Biochemist: The target is an ArsR family transcriptional regulator from a Thermoproteota archaeon: MEEDKEAAEVFQALASEVRIRIVKSLKEGPKTWSELMFSLKVNPKILDESLKKLIKAGVVVKEKNKYRLTDLGDYILQIITPIAELAITVINSFLYGLTSTKKKEQSK

The starting antibody Fv is: VH: DVQLQQSGAELVRPGASVKLSCKASGYTSTNYNIHWVKQTPVHGLEWIGAIDIEDGATAYSQKFKGKATKTADKSSSTAYMELRSLTSEDSAVYYCTIQDKRETYFEYWGQGTLVTVSS VL: DIVMTQSPKSMSMSVGERVTLSCKASENIGNYLSWYQQKPEQSPKLLIYGASTRHTGVPDRFTGSGSATDFTLTLSSVQAEDLADYYCGQDLKGPYTFGAGTKLELK

The two are predicted to dock like this:
């Protein structure tokens, strides 16, 4: 119950293109709020909300004036990248199979 | 009573450099960024870039990369912008303006610095 | 870059007339639009932010409206002190961009 709630919060925190971009940017090292805003070219209010959600989920931590990935955040980033790549590969293989089937049906 | 005090007018020759200053005072709240805006009759208001006085982070409009360099002195709350390799196209009024880090709009503006590039 | 298009370029008005200025964005900027007033020989002054929120000290005769790509600034009754150039600017994201301005003149 408690573990499921915590897991859901982590996945929800990463269900945003902006928040994934923040996490990927912080993989390069700790950054200040302005470094993130300027490099990601994101709206200040969206950035602030995004950082709050990432901190609440335990993905990001603020130390003094810098934000950095937690160990959980780094681990989650390592997991989601291959999952997204696998999903794209499966979709492309399915679409390739449909195309190849159509070609065989058209050629007698 | 937020104020942005900019340096005085500059009359310079082509090829020279100029360093403009913008001193912020009267703030009772937290962090802010200083933005620079160029104004000409032909192009109107053009955003040049920004600097965070606290951490030195900068942004530049693509048009002004290589033309403008921004620095800051945190202890004096002063932002600087150096314009190099000046041409007549750089003749303009240059404003500094304040953006609270949590807001999007430009709330307070300096009085402007006229730069005239004359051969 | 987000292109901001203002119209008209200029207009002449009498005191007490109602004025409507237009600003259009080349893409959806939500409500991240600000209006600035620049009187002769002065720096820009923030009038409206968030498309419709008046900045402190701005008279009630100034009203901002619109969202997404189409925005207006309305002066319900123009006063002599409203002689100025009016600029819109998008503040959704960098690079920040401004319209070319509308010059308001008295007849």
């Amino acid at each position: 119950m408690e573990e499921d709630k915590e897991a859901a919060e982590v996945f929800q925190a990463l269900a945003s293109e902006v928040r994934i971009r923040i996490v990927k940017s912080l993989k390069e090292g700790p950054k200040t709020w302005s470094e993130l805003m300027f490099s990601l070219k994101v709206n200040p209010k969206i950035l602030d909300e995004s950082l709050k959600k990432l901190i609440k989920a335990g993905v990001v931590v603020k130390e003094k004036n810098k934000y950095r990935l937690t160990d959980l955040g780094d681990y989650i980033l390592q997991i989601i990248t291959p999952i997204a790549e696998l999903a794209i590969t499966v979709i492309n293989s399915f679409l390739y199979g449909l195309t190849s089937t159509k070609k065989k049906e058209q050629s007698k | 009573d937020v104020q942005l005090q900019q340096s005085g007018a500059e009359l310079v020759r082509p090829g020279a450099s100029v360093k403009l200053s913008c001193k912020a005072s009267g703030y009772t709240s937290t962090n802010y960024n200083i933005h620079w805006v160029k104004q000409t009759p032909v192009h109107g208001l053009e955003w040049i870039g920004a600097i965070d006085i606290e951490d030195g982070a900068t942004a530049y409009s693509q048009k002004f990369k290589g033309k403008a360099t921004k620095t800051a002195d945190k202890s004096s709350s002063t932002a600087y912008m150096e314009l190099r390799s000046l041409t007549s196209e750089d003749s303009a009024v240059y404003y500094c303006t304040i953006q609270d880090k949590r807001e999007t709009y430009f709330e307070y503006w300096g009085q402007g610095t006229l730069v005239t590039v004359s051969s | 870059d987000i292109v901001m298009t203002q119209s008209p370029k200029s207009m002449s008005m009498s005191v007490g007339e109602r004025v409507t200025l237009s600003c259009k964005a080349s893409e959806n900027i939500g409500n991240y639009l600000s209006w600035y007033q620049q009187k002769p020989e002065q720096s820009p002054k923030l009038l409206i932010y968030g498309a419709s929120t008046r900045h402190t000290g701005v008279p009630d005769r100034f009203t901002g409206s619109g969202s997404a790509t189409d925005f207006t600034l309305t002066l319900s009754s123009v006063q002599a002190e409203d002689l100025a150039d009016y600029y819109c600017g998008q503040d959704l994201k960098g690079p920040y961009t401004f319209g070319a301005g509308t010059k308001l003149e008295l007849k």

Where does it sit?

Structural biologist: On the helices and loops around target residues 32 to 46. All structures and binding effects here are computed, with no experimental test. Numbering is sequential along each chain; antibody residues carry HC (heavy) or LC (light), and the rest are the target's.

HC Asn33 and HC Asp52 hydrogen-bond to Ser34, and HC Asp55 to Thr32. HC Asn33, Ala50, Ala57 and Ala59 surround Phe38. In HC CDR3, HC Lys101 lies against Trp33, HC Glu103 forms a salt bridge with Lys45, and HC Thr104 meets Pro44. LC Tyr32 rests on Asn43.

Biochemist: Call the best design so far the template. With histidine in place of HC Asp55 and leucine in place of HC Thr58, how does binding compare?

Structural biologist: It's predicted to be worse. HC Asp55 bonds to Thr32 in the template, while HC Thr58 only grazes Phe38. The variant has no reliable pose, so its contacts can't explain the result.

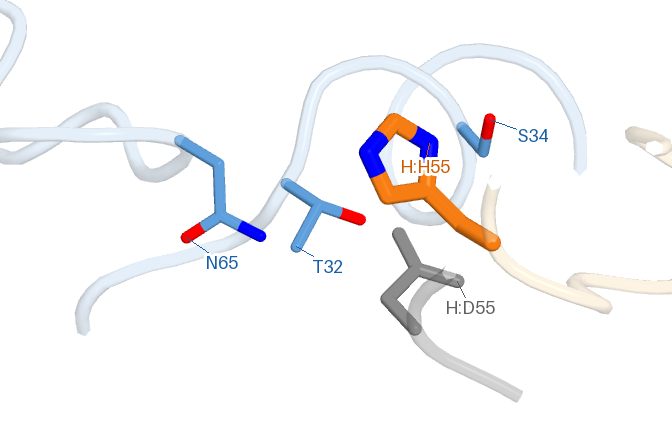
Histidine (orange) in place of HC Asp55 (gray), with the target's Thr32, Ser34 and Asn65 in blue. Here and below, any dashes link polar atoms that lie close in one sampled model; only those that persist from model to model count as bonds in the text.

Biochemist: Is glycine in place of HC Asp55, with tyrosine in place of HC Glu103, an upgrade?

Structural biologist: No, a predicted downgrade, again with an uncertain pose. The carboxylates that reach Thr32 and Lys45 both go, and either loss could matter.

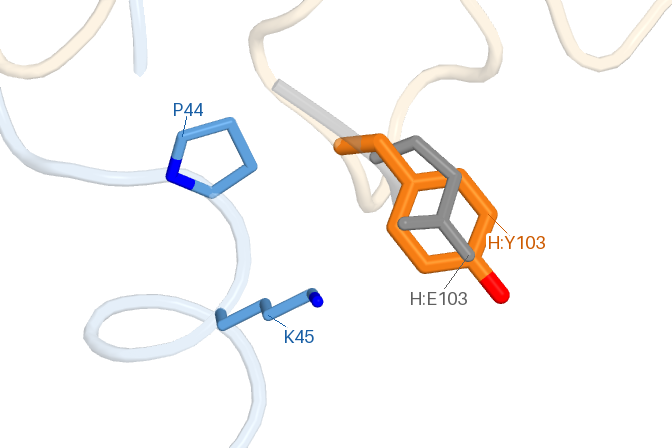
Tyrosine in place of HC Glu103, overlaid on the earlier pose near Pro44 and Lys45.

Biochemist: Would methionine in place of HC Ile51 and tyrosine in place of LC Leu92 raise or lower binding?

Structural biologist: Raise it, the models suggest. LC Leu92 hardly reaches Asn43, whereas the tyrosine makes a backbone hydrogen bond there and lies against Ile46, a suitable partner for a ring. HC Met51 merely brushes Phe38. Elsewhere, HC Gln99 meets Pro44, HC Thr104 meets Asn43, and LC Gly94 bonds to Lys41, backbone to backbone. This becomes the template.

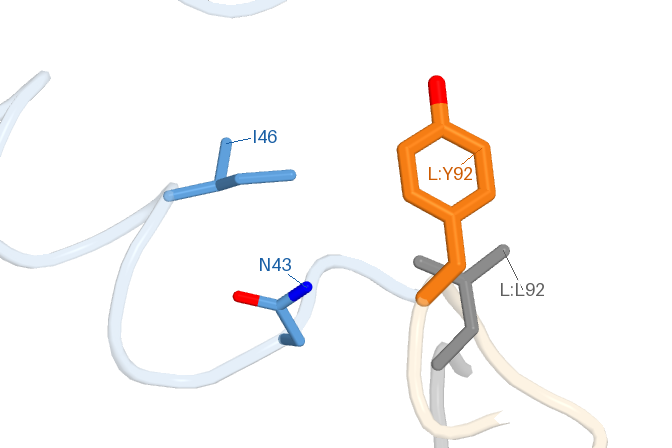
Tyrosine in place of LC Leu92, with Asn43 and Ile46.

Biochemist: Is it a worse binder with leucine in place of HC Thr58, histidine in place of LC Tyr92 and tyrosine in place of LC Gly94?

Structural biologist: Yes, it's predicted to bind worse. LC His92 loses Asn43 and Ile46. LC Tyr94 reaches Phe38 and Lys41 but gives up the backbone bond, and HC Leu58 stays peripheral. The bond from HC Asn33 to Ser34 also goes.

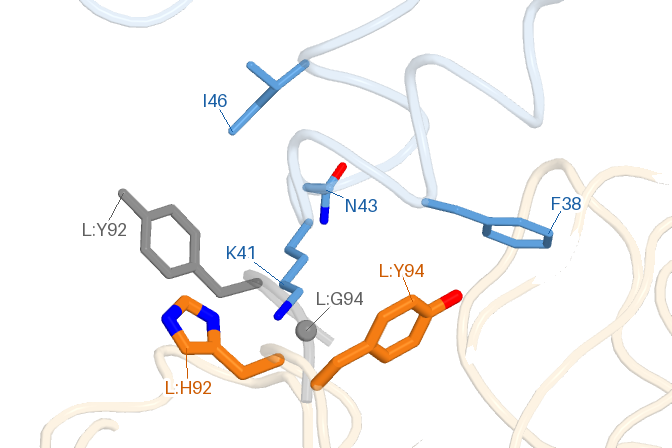
Tyrosine in place of LC Gly94 and histidine in place of LC Tyr92, with Phe38, Lys41, Asn43 and Ile46.

Biochemist: How does it compare with methionine in place of HC Asp55, glutamate in place of HC Thr58 and leucine in place of HC Arg102?

Structural biologist: Far worse, by prediction, with no dependable pose. Of the original residues, only HC Asp55 makes firm contact, which makes its loss my suspect.

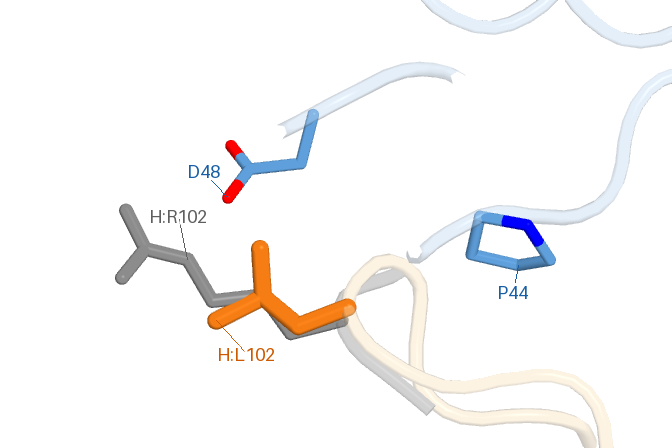
Leucine in place of HC Arg102, overlaid on the earlier pose near Pro44 and Asp48.

Biochemist: Is asparagine in place of LC Gly30, with leucine in place of LC Tyr92, an upgrade?

Structural biologist: No, a computed downgrade. LC position 30 makes no lasting contact either way. LC Leu92 still bonds to Asn43 through the backbone but misses Ile46, suggesting that the ring matters. HC Asn33 also loses Ser34, and HC Gln99 loses Pro44.

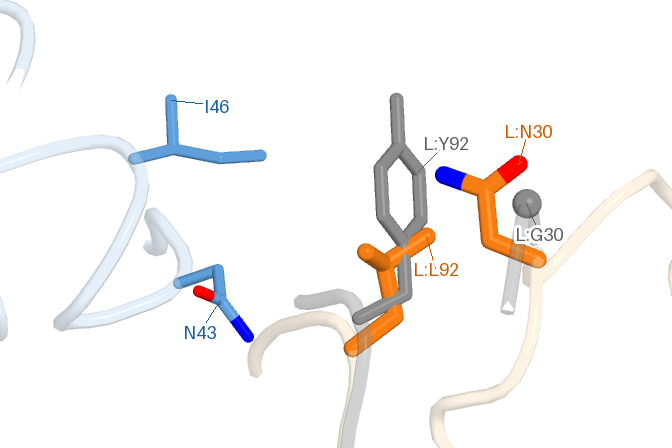
Leucine in place of LC Tyr92 and asparagine in place of LC Gly30, with Asn43 and Ile46.

Biochemist: Which way would methionine in place of HC Gln99 and tyrosine in place of HC Glu103 move binding?

Structural biologist: Down, most likely, in the models. HC Met99 meets Pro44 just as the glutamine does. HC Tyr103 gives up the Lys45 salt bridge and finds no partner, so a contact goes with nothing in return.

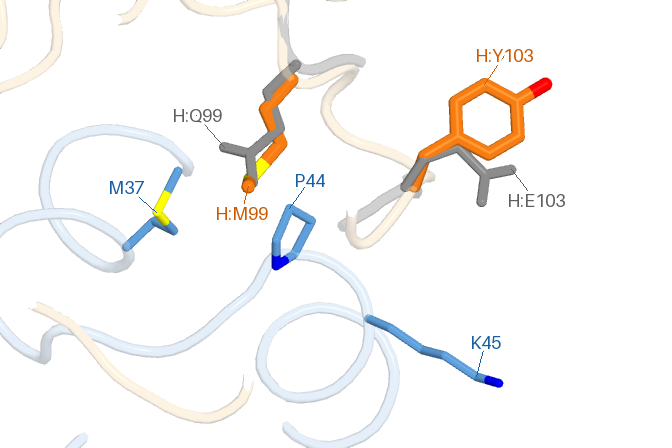
Methionine in place of HC Gln99 and tyrosine in place of HC Glu103, with Met37, Pro44 and Lys45.

Biochemist: Does it bind worse with glutamine in place of LC Lys93 and methionine in place of LC Gly94?

Structural biologist: No, it's predicted to bind better. LC position 93 only skims Lys41, before and after. LC Met94 keeps the backbone bond to Lys41 and adds packing against Met37, Phe38 and Lys41. Its flexible, nonpolar chain plausibly fits where a rigid tyrosine is awkward. Both changes join the template.

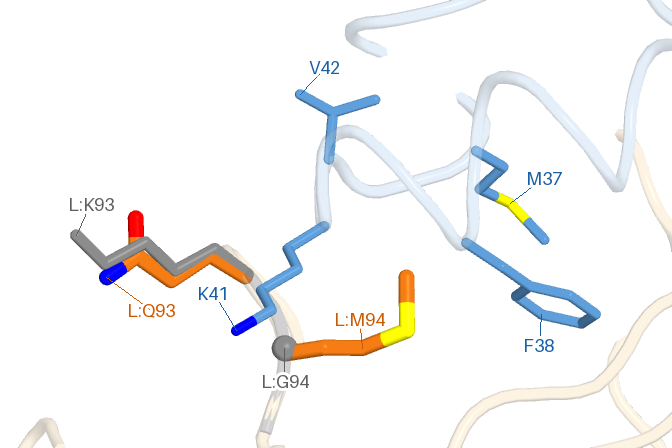
Methionine in place of LC Gly94 and glutamine in place of LC Lys93, with Met37, Phe38, Lys41 and Val42.

Biochemist: How does it fare with isoleucine in place of HC Asp52 and arginine in place of HC Asp55?

Structural biologist: Predicted binding is far worse. The bonds to Ser34 and Thr32 vanish and the pose shifts. HC Ile52 now meets Trp33, Met37 and Pro44; HC Arg55 pairs with Asp48 but approaches the like-charged Lys62. HC Asn33 and HC Ala50 leave Phe38. The aspartates seem to help position the antibody.

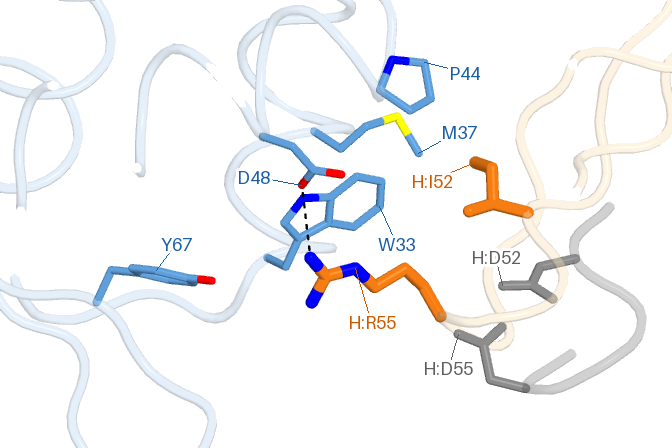
Arginine in place of HC Asp55 and isoleucine in place of HC Asp52, with the old binder overlaid on the new pose near Trp33, Met37, Pro44 and Asp48.

Biochemist: Is isoleucine in place of HC Asn33, with asparagine in place of LC Tyr32, an upgrade?

Structural biologist: No, the prediction is a sideways move, so the template stays. HC Ile33 trades the Ser34 bond for Met37 packing and keeps Phe38. LC Asn32 trades packing against Asn43, Lys45 and Ile46 for a hydrogen bond to Asn43. The exchanges may cancel.

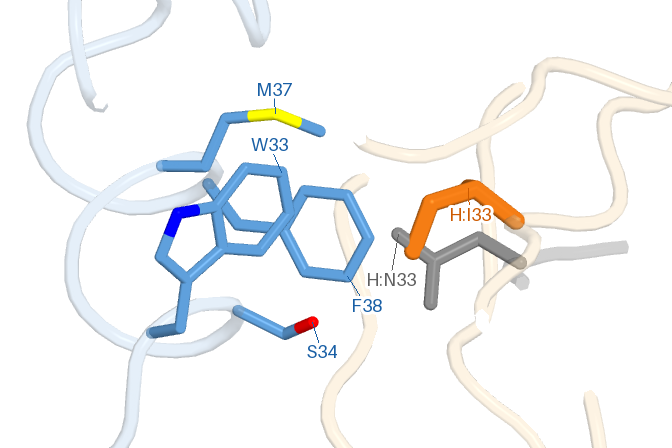
Isoleucine in place of HC Asn33, with Trp33, Ser34, Met37 and Phe38.

Biochemist: Would asparagine in place of both HC Asp52 and LC Tyr92 raise or lower binding?

Structural biologist: It's expected to lower it. HC Asn52 preserves the Ser34 contacts, and LC Asn92 keeps the Asn43 bond but misses Ile46, again pointing to the ring. HC Glu103 and HC Thr104 also lose Lys45.

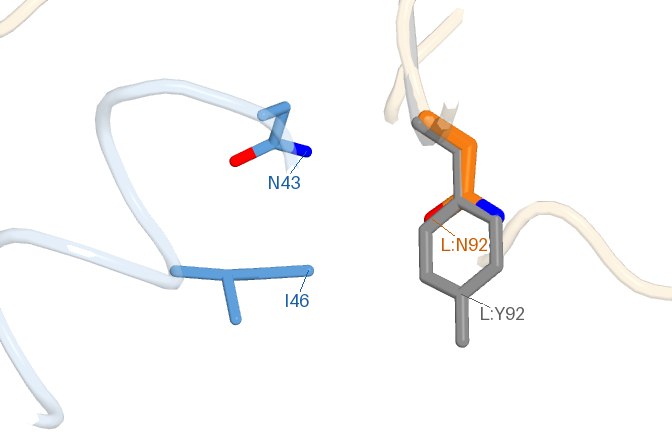
Asparagine in place of LC Tyr92, with Asn43 and Ile46.

Biochemist: Is it worse with isoleucine in place of HC Asn33, leucine in place of HC Asp100 and proline in place of HC Lys101?

Structural biologist: No, predicted binding is about the same, and the template stands. HC Ile33 again swaps Ser34 for Met37. HC Leu100 and HC Pro101 make no steady contact, so packing on Trp33 goes, as does the Lys45 salt bridge. HC Arg102 gains Asp48, but the contacts don't fully explain the tie.

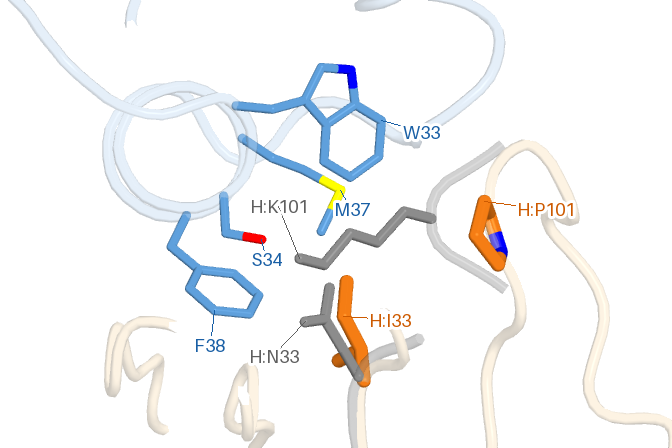
Isoleucine in place of HC Asn33 and proline in place of HC Lys101, with Trp33, Ser34, Met37 and Phe38.

Biochemist: How does it compare with threonine in place of HC Ala57, alanine in place of HC Lys101 and glutamine in place of HC Thr104?

Structural biologist: It's modelled as far worse. HC Thr57 still meets Ser34, Glu35 and Phe38, though its branch might crowd them. HC Ala101 and HC Gln104 gain backbone bonds to Trp33 and Asn43, respectively. Meanwhile, LC Tyr92 loses its Asn43 bond and HC Glu103 its salt bridge. This step can't single out a cause.

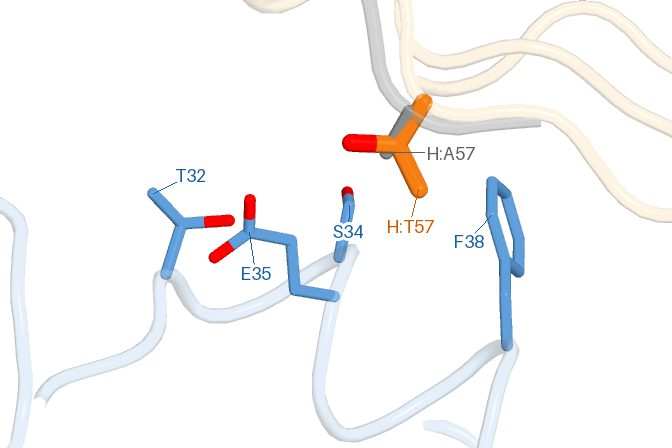
Threonine in place of HC Ala57, with Thr32, Ser34, Glu35 and Phe38.

Biochemist: Is it an upgrade to put valine in place of HC Ala59, tyrosine in place of HC Lys101 and phenylalanine in place of HC Glu103?

Structural biologist: Yes, a predicted upgrade. HC Val59 offers Phe38 more nonpolar surface. HC Tyr101 keeps the Trp33 contact, now with an aromatic side chain, and adds a hydrogen bond to Ser34. HC Phe103 only grazes Pro44, so the Lys45 salt bridge is apparently expendable alongside these gains. All three enter the template.

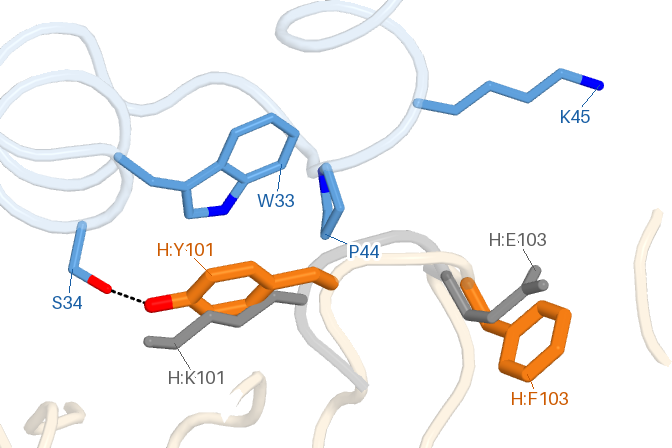
Tyrosine in place of HC Lys101 and phenylalanine in place of HC Glu103, with Trp33, Ser34, Pro44 and Lys45.

Biochemist: Would isoleucine in place of HC Phe103 and threonine in place of LC Met94 raise or lower binding?

Structural biologist: Lower it sharply, by prediction. HC position 103 remains marginal. Short, branched LC Thr94 loses the packing against Met37 and Phe38 and the backbone bond to Lys41, which is the likelier cause.

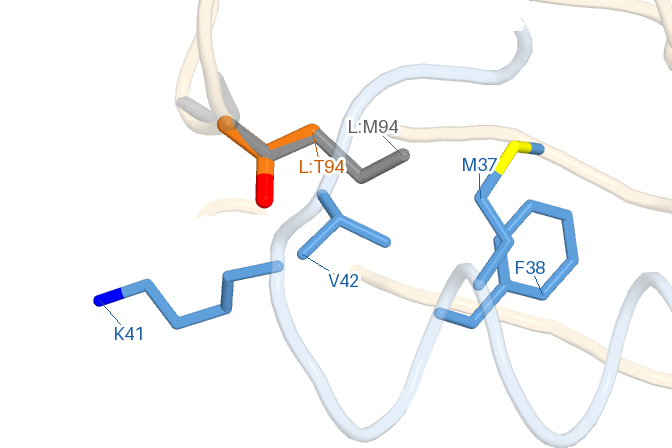
Threonine in place of LC Met94, with Met37, Phe38, Lys41 and Val42.

Biochemist: Which design is best overall?

Structural biologist: The one carrying HC Met51, Val59, Tyr101 and Phe103 with LC Tyr92, Gln93 and Met94. Its modelled interface is confident, and it's predicted to bind far better than the start: VH: DVQLQQSGAELVRPGASVKLSCKASGYTSTNYNIHWVKQTPVHGLEWIGAMDIEDGATVYSQKFKGKATKTADKSSSTAYMELRSLTSEDSAVYYCTIQDYRFTYFEYWGQGTLVTVSS VL: DIVMTQSPKSMSMSVGERVTLSCKASENIGNYLSWYQQKPEQSPKLLIYGASTRHTGVPDRFTGSGSATDFTLTLSSVQAEDLADYYCGQDYQMPYTFGAGTKLELK

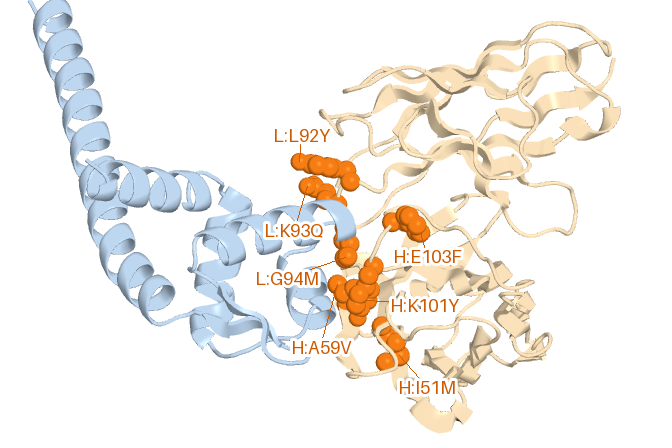
The final complex, with the target pale blue, the binder pale orange and the changed side chains as orange spheres.

Biochemist: So what does this target want?

Structural biologist: The changes come in groups, so individual credit is inferred. The predictions favor nonpolar cover for Met37 and Phe38: flexible methionine at LC 94, keeping its backbone bond to Lys41, and compact residues at HC 50, 57 and 59. They favor tyrosine at LC 92 for Asn43 and Ile46, and at HC 101 for Trp33 and Ser34. Aspartates at HC 52 and 55 supply short hydrogen bonds to Ser34 and Thr32, while HC 33 appears to accept asparagine or isoleucine.

They argue against replacing HC Asp55 or LC Tyr92, putting threonine or tyrosine at LC 94, and giving up the Lys45 salt bridge without gaining contacts elsewhere.